# Side-chain replacements in a minibinder against a putative restriction endonuclease domain

The starting design is an 82-residue minibinder that rests two helices, the loop between them and a pair of strands against its target, a putative restriction endonuclease domain-containing protein from the Terrabacteria group. All structures and binding changes described here are computational predictions, not observations.

Target sequence: MATIIQPSSPTEEQRLVLPGVTWPQYESLLATLGDYPGLRLIYLEGTLEIFMPSAEHEMIKKIIARLLERYAEEVDIPLHGYGSTTFRREAQARGLEPDECYCVGTLKEFPDFAIEVNLTSGGVDKLAVYQGLGIPEVLIWQNQQLTLYDLRQQLYREVSHSQFFPALNLQVLAQHVRPQEQPQAIKDFLRAIRG

Starting binder: SEKFISLKDGKKVIVDVLKKNGKDPKKYVQYFIELVASILENGYFDEEKGLFYISIKDFLDTFKDVKEYEDIKKRVEEEFLN

Predicted complex (target, then binder):
Amino acid sequence: MATIIQPSSPTEEQRLVLPGVTWPQYESLLATLGDYPGLRLIYLEGTLEIFMPSAEHEMIKKIIARLLERYAEEVDIPLHGYGSTTFRREAQARGLEPDECYCVGTLKEFPDFAIEVNLTSGGVDKLAVYQGLGIPEVLIWQNQQLTLYDLRQQLYREVSHSQFFPALNLQVLAQHVRPQEQPQAIKDFLRAIRG
Amino acid sequence: SEKFISLKDGKKVIVDVLKKNGKDPKKYVQYFIELVASILENGYFDEEKGLFYISIKDFLDTFKDVKEYEDIKKRVEEEFLN
Repeated sequence: MATIIQPSSPTEEQRLVLPGVTWPQYESLLATLGDYPGLRLIYLEGTLEIFMPSAEHEMIKKIIARLLERYAEEVDIPLHGYGSTTFRREAQARGLEPDECYCVGTLKEFPDFAIEVNLTSGGVDKLAVYQGLGIPEVLIWQNQQLTLYDLRQQLYREVSHSQFFPALNLQVLAQHVRPQEQPQAIKDFLRAIRG
Repeated sequence: SEKFISLKDGKKVIVDVLKKNGKDPKKYVQYFIELVASILENGYFDEEKGLFYISIKDFLDTFKDVKEYEDIKKRVEEEFLN
């Protein structure tokens, strides 16, 4: 049986954006499709996005997570990950599965810090989803850059430094997001933060 | 009478058929996108069961042009039409 070989690129991400999805319908779709590898569901006020990340998307989120986790260990910041977990609130009519997310310090019901990889435009406004979930900080990878948002007075602002990782240099972190060279990238990053 | 398949069972059929054909379901996400689109257009949501349903005719029509169609059809006929 021949399989069509598809190139791996940022433009191979796929999404379907559907209006008019009620909360019970979203929960049914999540229960049916949420454990299917390669599908992510994102919901905002009646709009459902069904998203398939590319291989590049997955590798970028992996190296960012590995770099952040090694940083946290190096500077003795307690970091608790969730794995593949969907966070949602019916009262706020929203939900998503973060690319990566963590509690800092102690484990909580909702994460303190989330990571999102944005390789293509379109789809549901993920910051609006995070805002209604009350997530303190969101780190976004886009256009080879990391941008950090913190939630103040129910609105996100772009900030230069994390309240959870105050000494972390985001430009240095971004310079080491090398998904095709992960072992060396991590070694280089550890050298940079130690020196 | 017209017979129906849930989205849950339809997903399982597609995943099982893809795997039997040596294919990674993760690379065939378009099949599931099309199934969801078809269910939202042509199916219904049963609020008591919390499940989406689509007629077997419309389910099969969704996949009539894919390579695995005959395996999908056979699996549905064996499990849901008898």

From the binder's first helix, Leu7 and Lys11 meet target Thr32, while loop residues Pro25 and Lys26 lie against target Tyr36 and Pro37. The second helix sets Val29, Phe32, Ile33, Val36 and Leu40 on a hydrophobic surface formed by target Leu16, Leu18, Tyr36, Leu39, Ile50 and Met52. On the strands, Phe45, Gly50 and Phe52 face the target helix around Ser28.

Each trial modifies the parent, meaning the best design so far. Replacements are always in the binder.

## Trial 1: Lys11→Arg

Lys11→Arg is predicted to be tolerated, with no gain over the parent. Arginine keeps the hydrogen bond to the target's Thr32 backbone and the salt bridge to Asp35, but gives up lysine's packing against Thr32 and Tyr36.

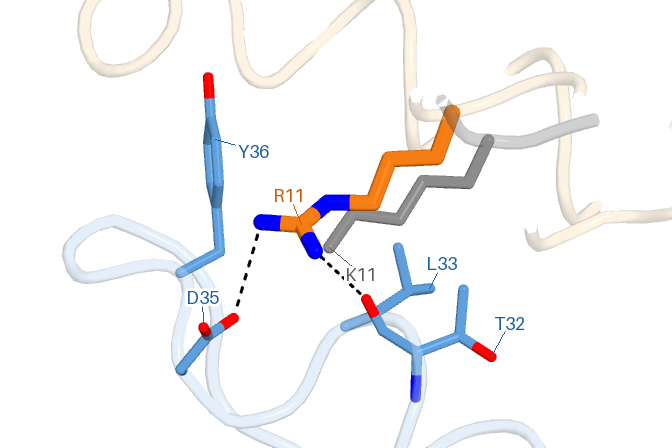
Lys11→Arg, with the old side chain in gray, the new one in orange, and target Thr32, Asp35 and Tyr36 in blue. These views use one predicted model apiece and draw its polar contacts as dashes; the text counts only contacts that most of the models share.

## Trial 2: Lys11→Gln

With Lys11→Gln, predicted binding stays about the same. Neutral glutamine touches target Tyr36 but forms neither the salt bridge nor the hydrogen bond, suggesting that these polar links contribute little. Lysine stays.

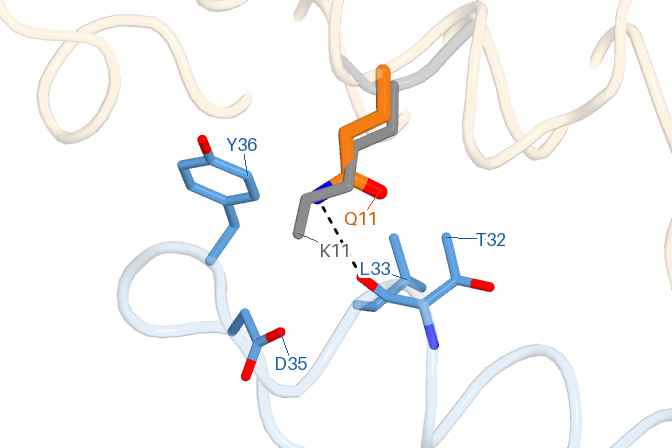
Lys11→Gln beside target Thr32, Asp35 and Tyr36.

## Trial 3: Lys26→Leu

The loop replacement Lys26→Leu leaves the modelled interface no better or worse. Leucine keeps the contact with target Pro37 and adds Tyr36, but binder Pro25 stops packing against that tyrosine, so the changes may cancel.

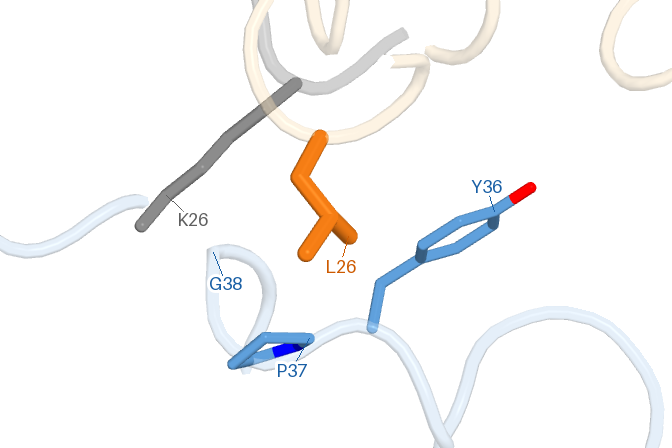
Lys26→Leu with target Tyr36, Pro37 and Gly38.

## Trial 4: Gly50→His

Gly50→His is predicted to be neutral. This strand position hydrogen-bonds to target Ser28 through its backbone, which histidine can do as well as glycine, and the added ring finds no new partner.

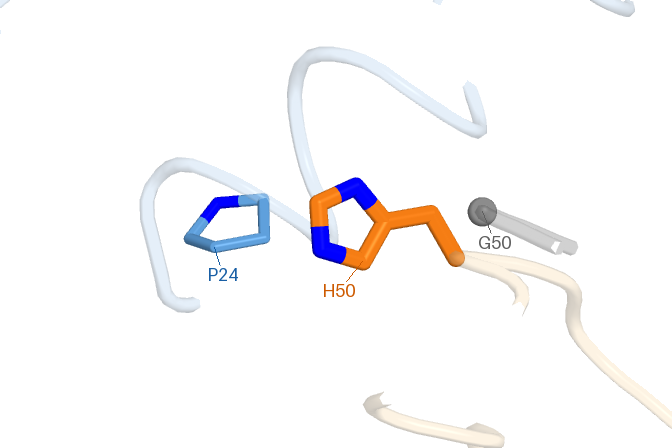
Gly50→His near target Pro24.

## Trial 5: Lys8→Glu

By the model, Lys8→Glu is about as likely to bind as the parent. Either side chain only grazes target Thr32 from the first helix, which probably explains why reversing the charge matters so little.

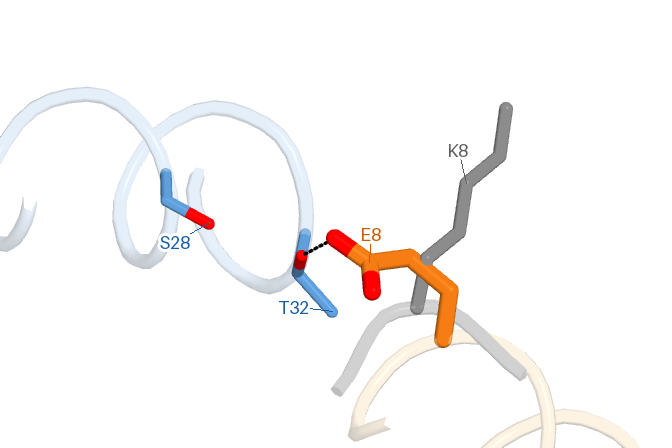
Lys8→Glu with target Ser28 and Thr32.

## Trial 6: Phe52→Arg

Phe52→Arg is predicted to impair binding severely. The original ring lies against target Gln25, Ser28 and Leu29, where a flexible, charged side chain is plausibly a poor substitute. The variant cannot be placed reliably, so its contacts are unknown.

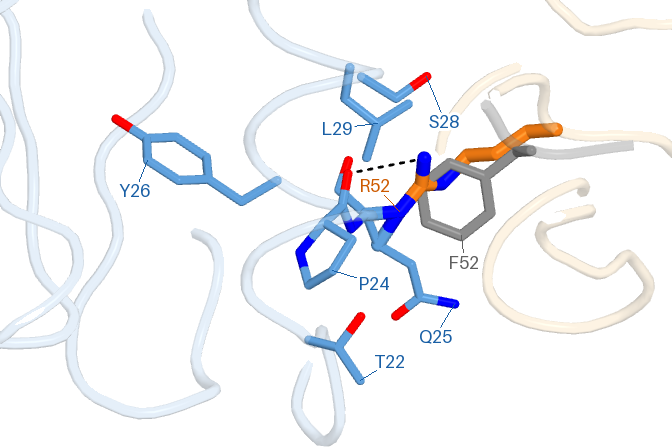
Phe52→Arg with target Gln25, Ser28, Leu29 and their neighbors.

## Trial 7: Phe45→Ile

On the neighboring strand, Phe45→Ile is predicted to be highly damaging. Phenylalanine covers target Pro24, Gln25 and Ser28, whereas the isoleucine variant yields no trustworthy bound arrangement. That leaves the cause uncertain, and the parent is kept.

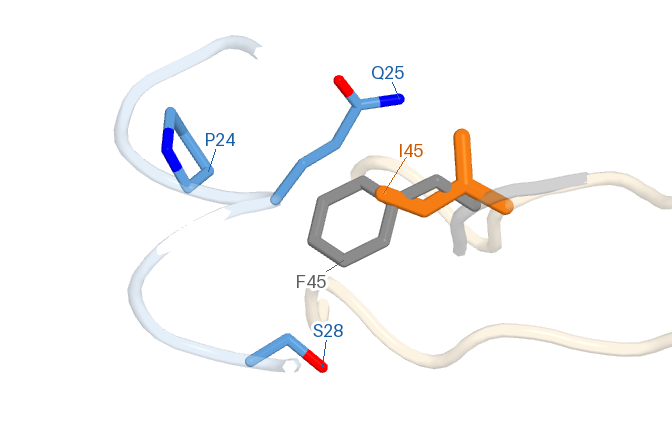
Phe45→Ile beside target Pro24, Gln25 and Ser28.

## Trial 8: Phe52→Ile

The modelled interface deteriorates sharply with Phe52→Ile. Isoleucine still reaches target Gln25, Ser28 and Leu29, and binder Leu7, Val36 and Leu40 now touch Leu29 too, although binder Phe45 loses target Ser28. These contacts alone do not explain so large a drop. The broad, flat shape of the ring may matter beyond its hydrophobicity.

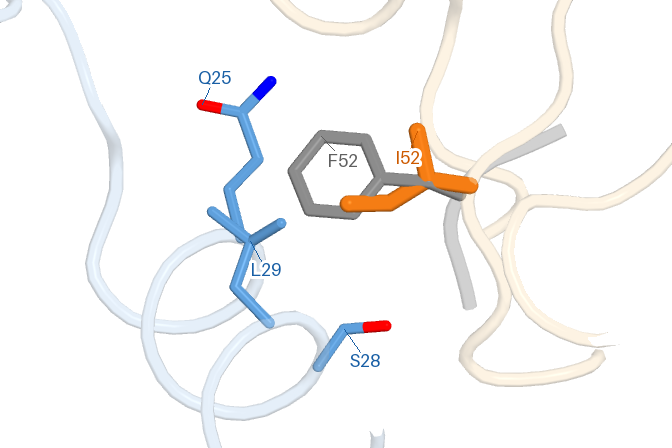
Phe52→Ile facing target Gln25, Ser28 and Leu29.

## Trial 9: Phe52→Ser

Phe52→Ser is predicted to diminish binding greatly. Small, polar serine only brushes target Ser28, the binder shifts, and its Pro25 loses both packing and a backbone hydrogen bond to target Tyr36. The phenylalanine, which stays, seems to help seat the whole binder.

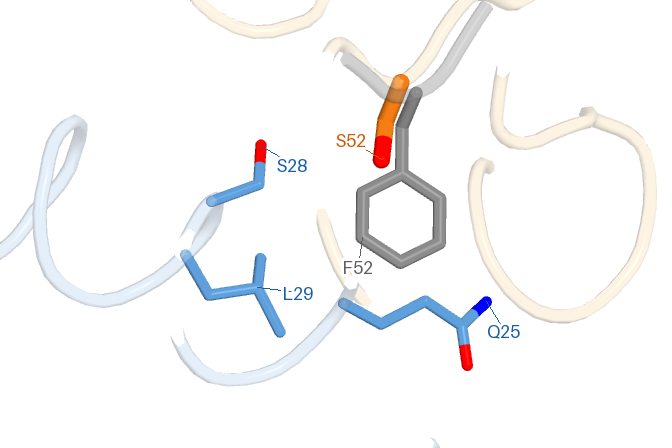
Phe52→Ser with target Gln25, Ser28 and Leu29.

## Trial 10: Phe32→Asp

In the second helix, Phe32→Asp is predicted to be tolerated. Contact moves from target Tyr36 to Leu33 and Leu39, while binder Lys11 and Pro25 lose their hydrogen bonds to the target. A carboxylate beside leucines is usually unfavorable, so the contacts do not account for this tolerance. The starting design remains the parent.

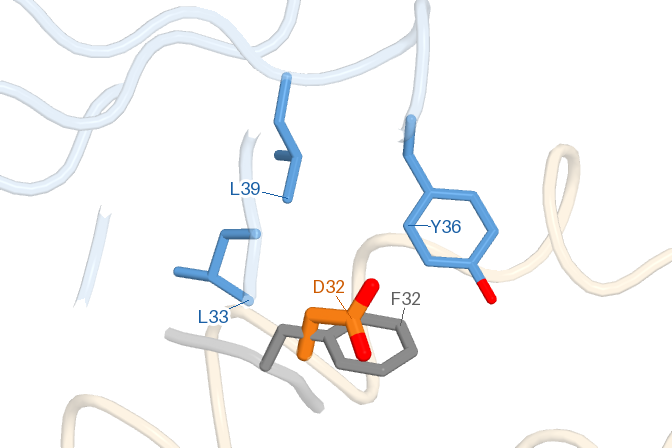
Phe32→Asp among target Leu33, Tyr36 and Leu39.

## Trial 11: Val29→Ala

Val29→Ala is predicted to boost binding, and this variant becomes the parent. Alanine retains valine's contacts with target Leu39 and Met52 and adds Gly38. Its smaller side chain may let the second helix settle closer to the target loop, and alanine also generally suits helices better than β-branched valine.

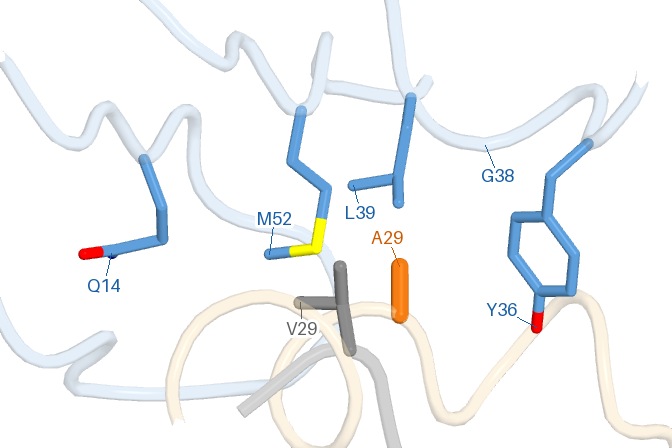
Val29→Ala with target Gly38, Leu39 and Met52.

## Trial 12: Gln30→Tyr and Phe32→Leu

With Gln30→Tyr and Phe32→Leu together, the modelled interface improves, and both are carried forward. Tyrosine keeps glutamine's contact with target Pro7 and extends to Met52. Leucine holds target Leu33 and Tyr36, as phenylalanine does in the parent, and adds Leu39.

Nearby, binder Val15 gains target Tyr36 and binder Lys26 gains target Gly38. Broader nonpolar packing is a likely explanation, but neither replacement can be credited alone.

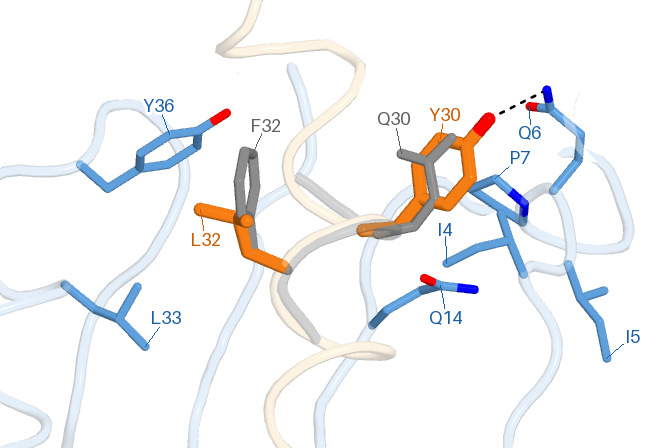
Gln30→Tyr and Phe32→Leu with target residues including Pro7, Leu33 and Tyr36.

## Trial 13: Glu34→Ile and Ala37→Ser

Pairing Glu34→Ile with Ala37→Ser leaves predicted binding about level, so neither is adopted. Isoleucine firms up a marginal contact with target Ile4, and serine does the same with target Leu16. Extra contact does not necessarily make a better design.

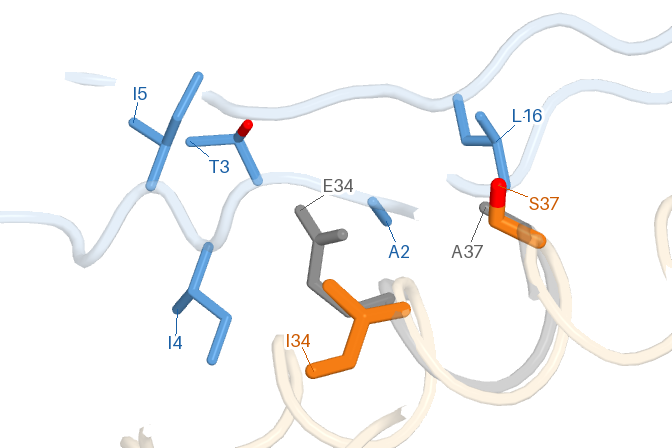
Glu34→Ile and Ala37→Ser near target Ile4 and Leu16.

## Trial 14: Ala29→Val

Ala29→Val makes the design less likely to bind, by the model. Valine touches target Tyr36, Leu39 and Met52 just as alanine does in this parent, but binder Tyr30 loses its hold on Met52. This fits the idea that extra bulk props the helix away from the target, and alanine stays.

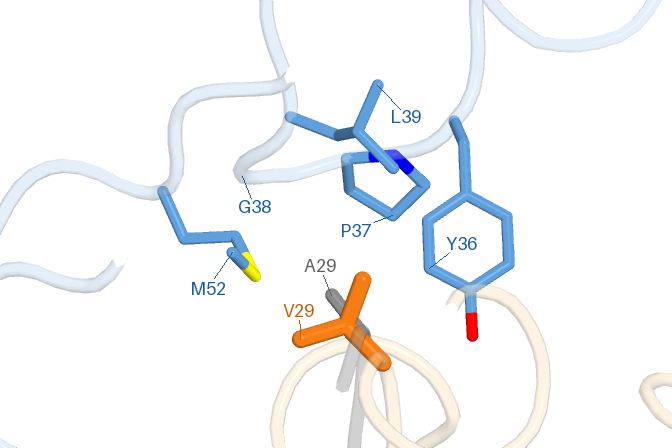
Ala29→Val with target Tyr36, Leu39 and Met52.

## Trial 15: Glu34→Gln

Glu34→Gln is predicted to make little difference. A glancing contact with target Ile4 gives way to an equally faint one with Gln6, so the charge here appears dispensable.

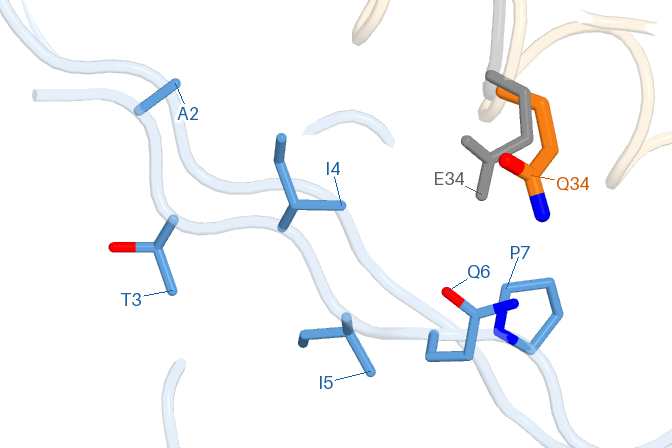
Glu34→Gln beside target Ile4 and Gln6.

## Trial 16: Leu18→Gly and Asn42→Asp

Leu18→Gly and Asn42→Asp are jointly predicted to be tolerated, and the parent stands. Binder Leu18 only skims target Tyr36, and glycine makes no lasting contact, nor does either residue at position 42. Both sites appear peripheral.

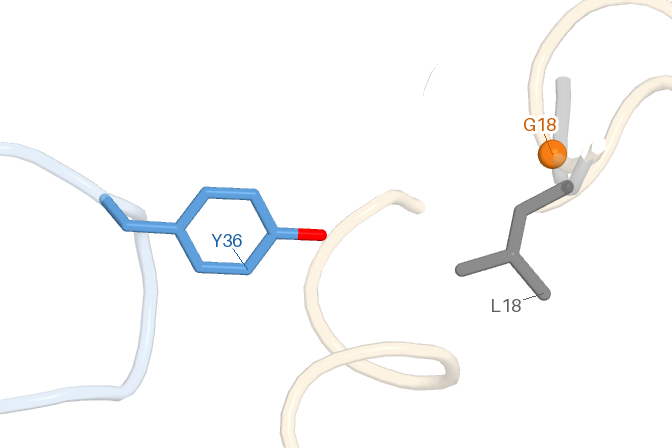
Leu18→Gly near target Tyr36.

## Trial 17: Leu40→Phe

Leu40→Phe is predicted to be advantageous and is carried forward. Where leucine meets only target Leu18, the larger ring spans Leu18, Val21 and Leu29, probably filling a hydrophobic space between the target's strand and helix. Binder Ile33 also picks up target Gln14, while binder Leu32 loses target Leu33.

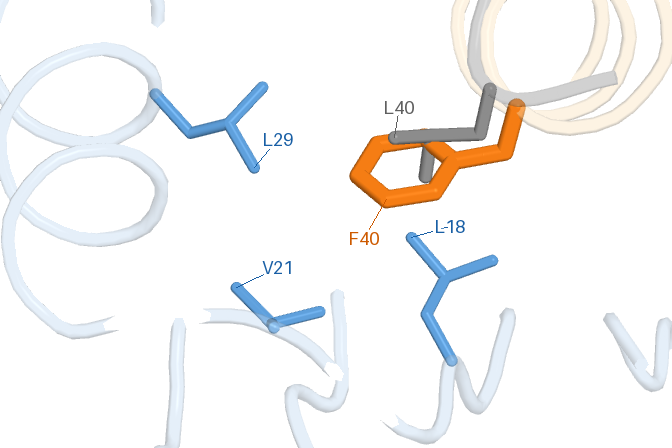
Leu40→Phe among target Leu18, Val21 and Leu29.

## Trial 18: Phe45→Thr

Predicted binding holds steady with Phe45→Thr, so the parent is retained. Threonine gives up the ring's packing against target Pro24, Gln25 and Ser28, keeping just a light touch on Gln25. Elsewhere, binder Pro25 gains packing against target Tyr36 and Pro37.

Isoleucine at this position is predicted to be highly damaging in the starting design. The revised second helix may make the ring less necessary, but both parent and replacement differ, so the comparison cannot settle it.

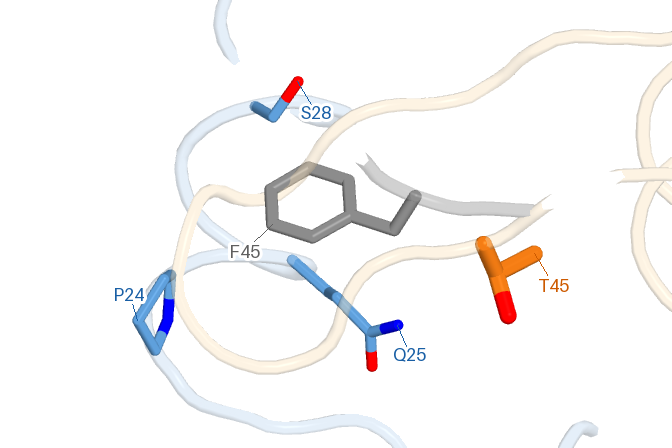
Phe45→Thr beside target Pro24, Gln25 and Ser28.

## The final design

The best design comes from trial 17 and carries Val29→Ala, Gln30→Tyr, Phe32→Leu and Leu40→Phe. By the model, it is far more likely to bind than the start, and its interface is predicted with confidence.

Final binder: SEKFISLKDGKKVIVDVLKKNGKDPKKYAYYLIELVASIFENGYFDEEKGLFYISIKDFLDTFKDVKEYEDIKKRVEEEFLN

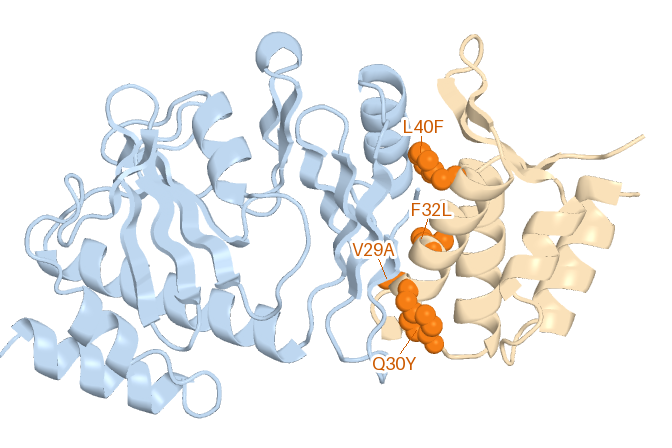
The final complex, with the target in pale blue, the binder in pale orange and side chains that differ from the start as orange spheres.

## What this target wants from a binder

The predictions favor a hydrophobic helix face with side chains sized to fit. Binder position 29 does better with small alanine against target Tyr36, Leu39 and Met52, while position 40 does better with large phenylalanine against target Leu18, Val21 and Leu29. Between them, binder Ile33, Val36 and Ala37 cover target Leu16. Binder Tyr30 and Leu32 are favored as a pair, with the tyrosine ending up against target Pro10 and Met52 and the leucine against Tyr36 and Leu39.

On the strands, the predictions strongly favor binder Phe52 against target Gln25, Ser28 and Leu29. Phenylalanine is also a sound choice at position 45, although threonine is tolerated in the final background. Changing the charge at binder positions 8, 11, 26 or 34 brings no predicted benefit. The choices to avoid are arginine, isoleucine or serine at 52, valine at 29 and, at least in the starting background, isoleucine at 45.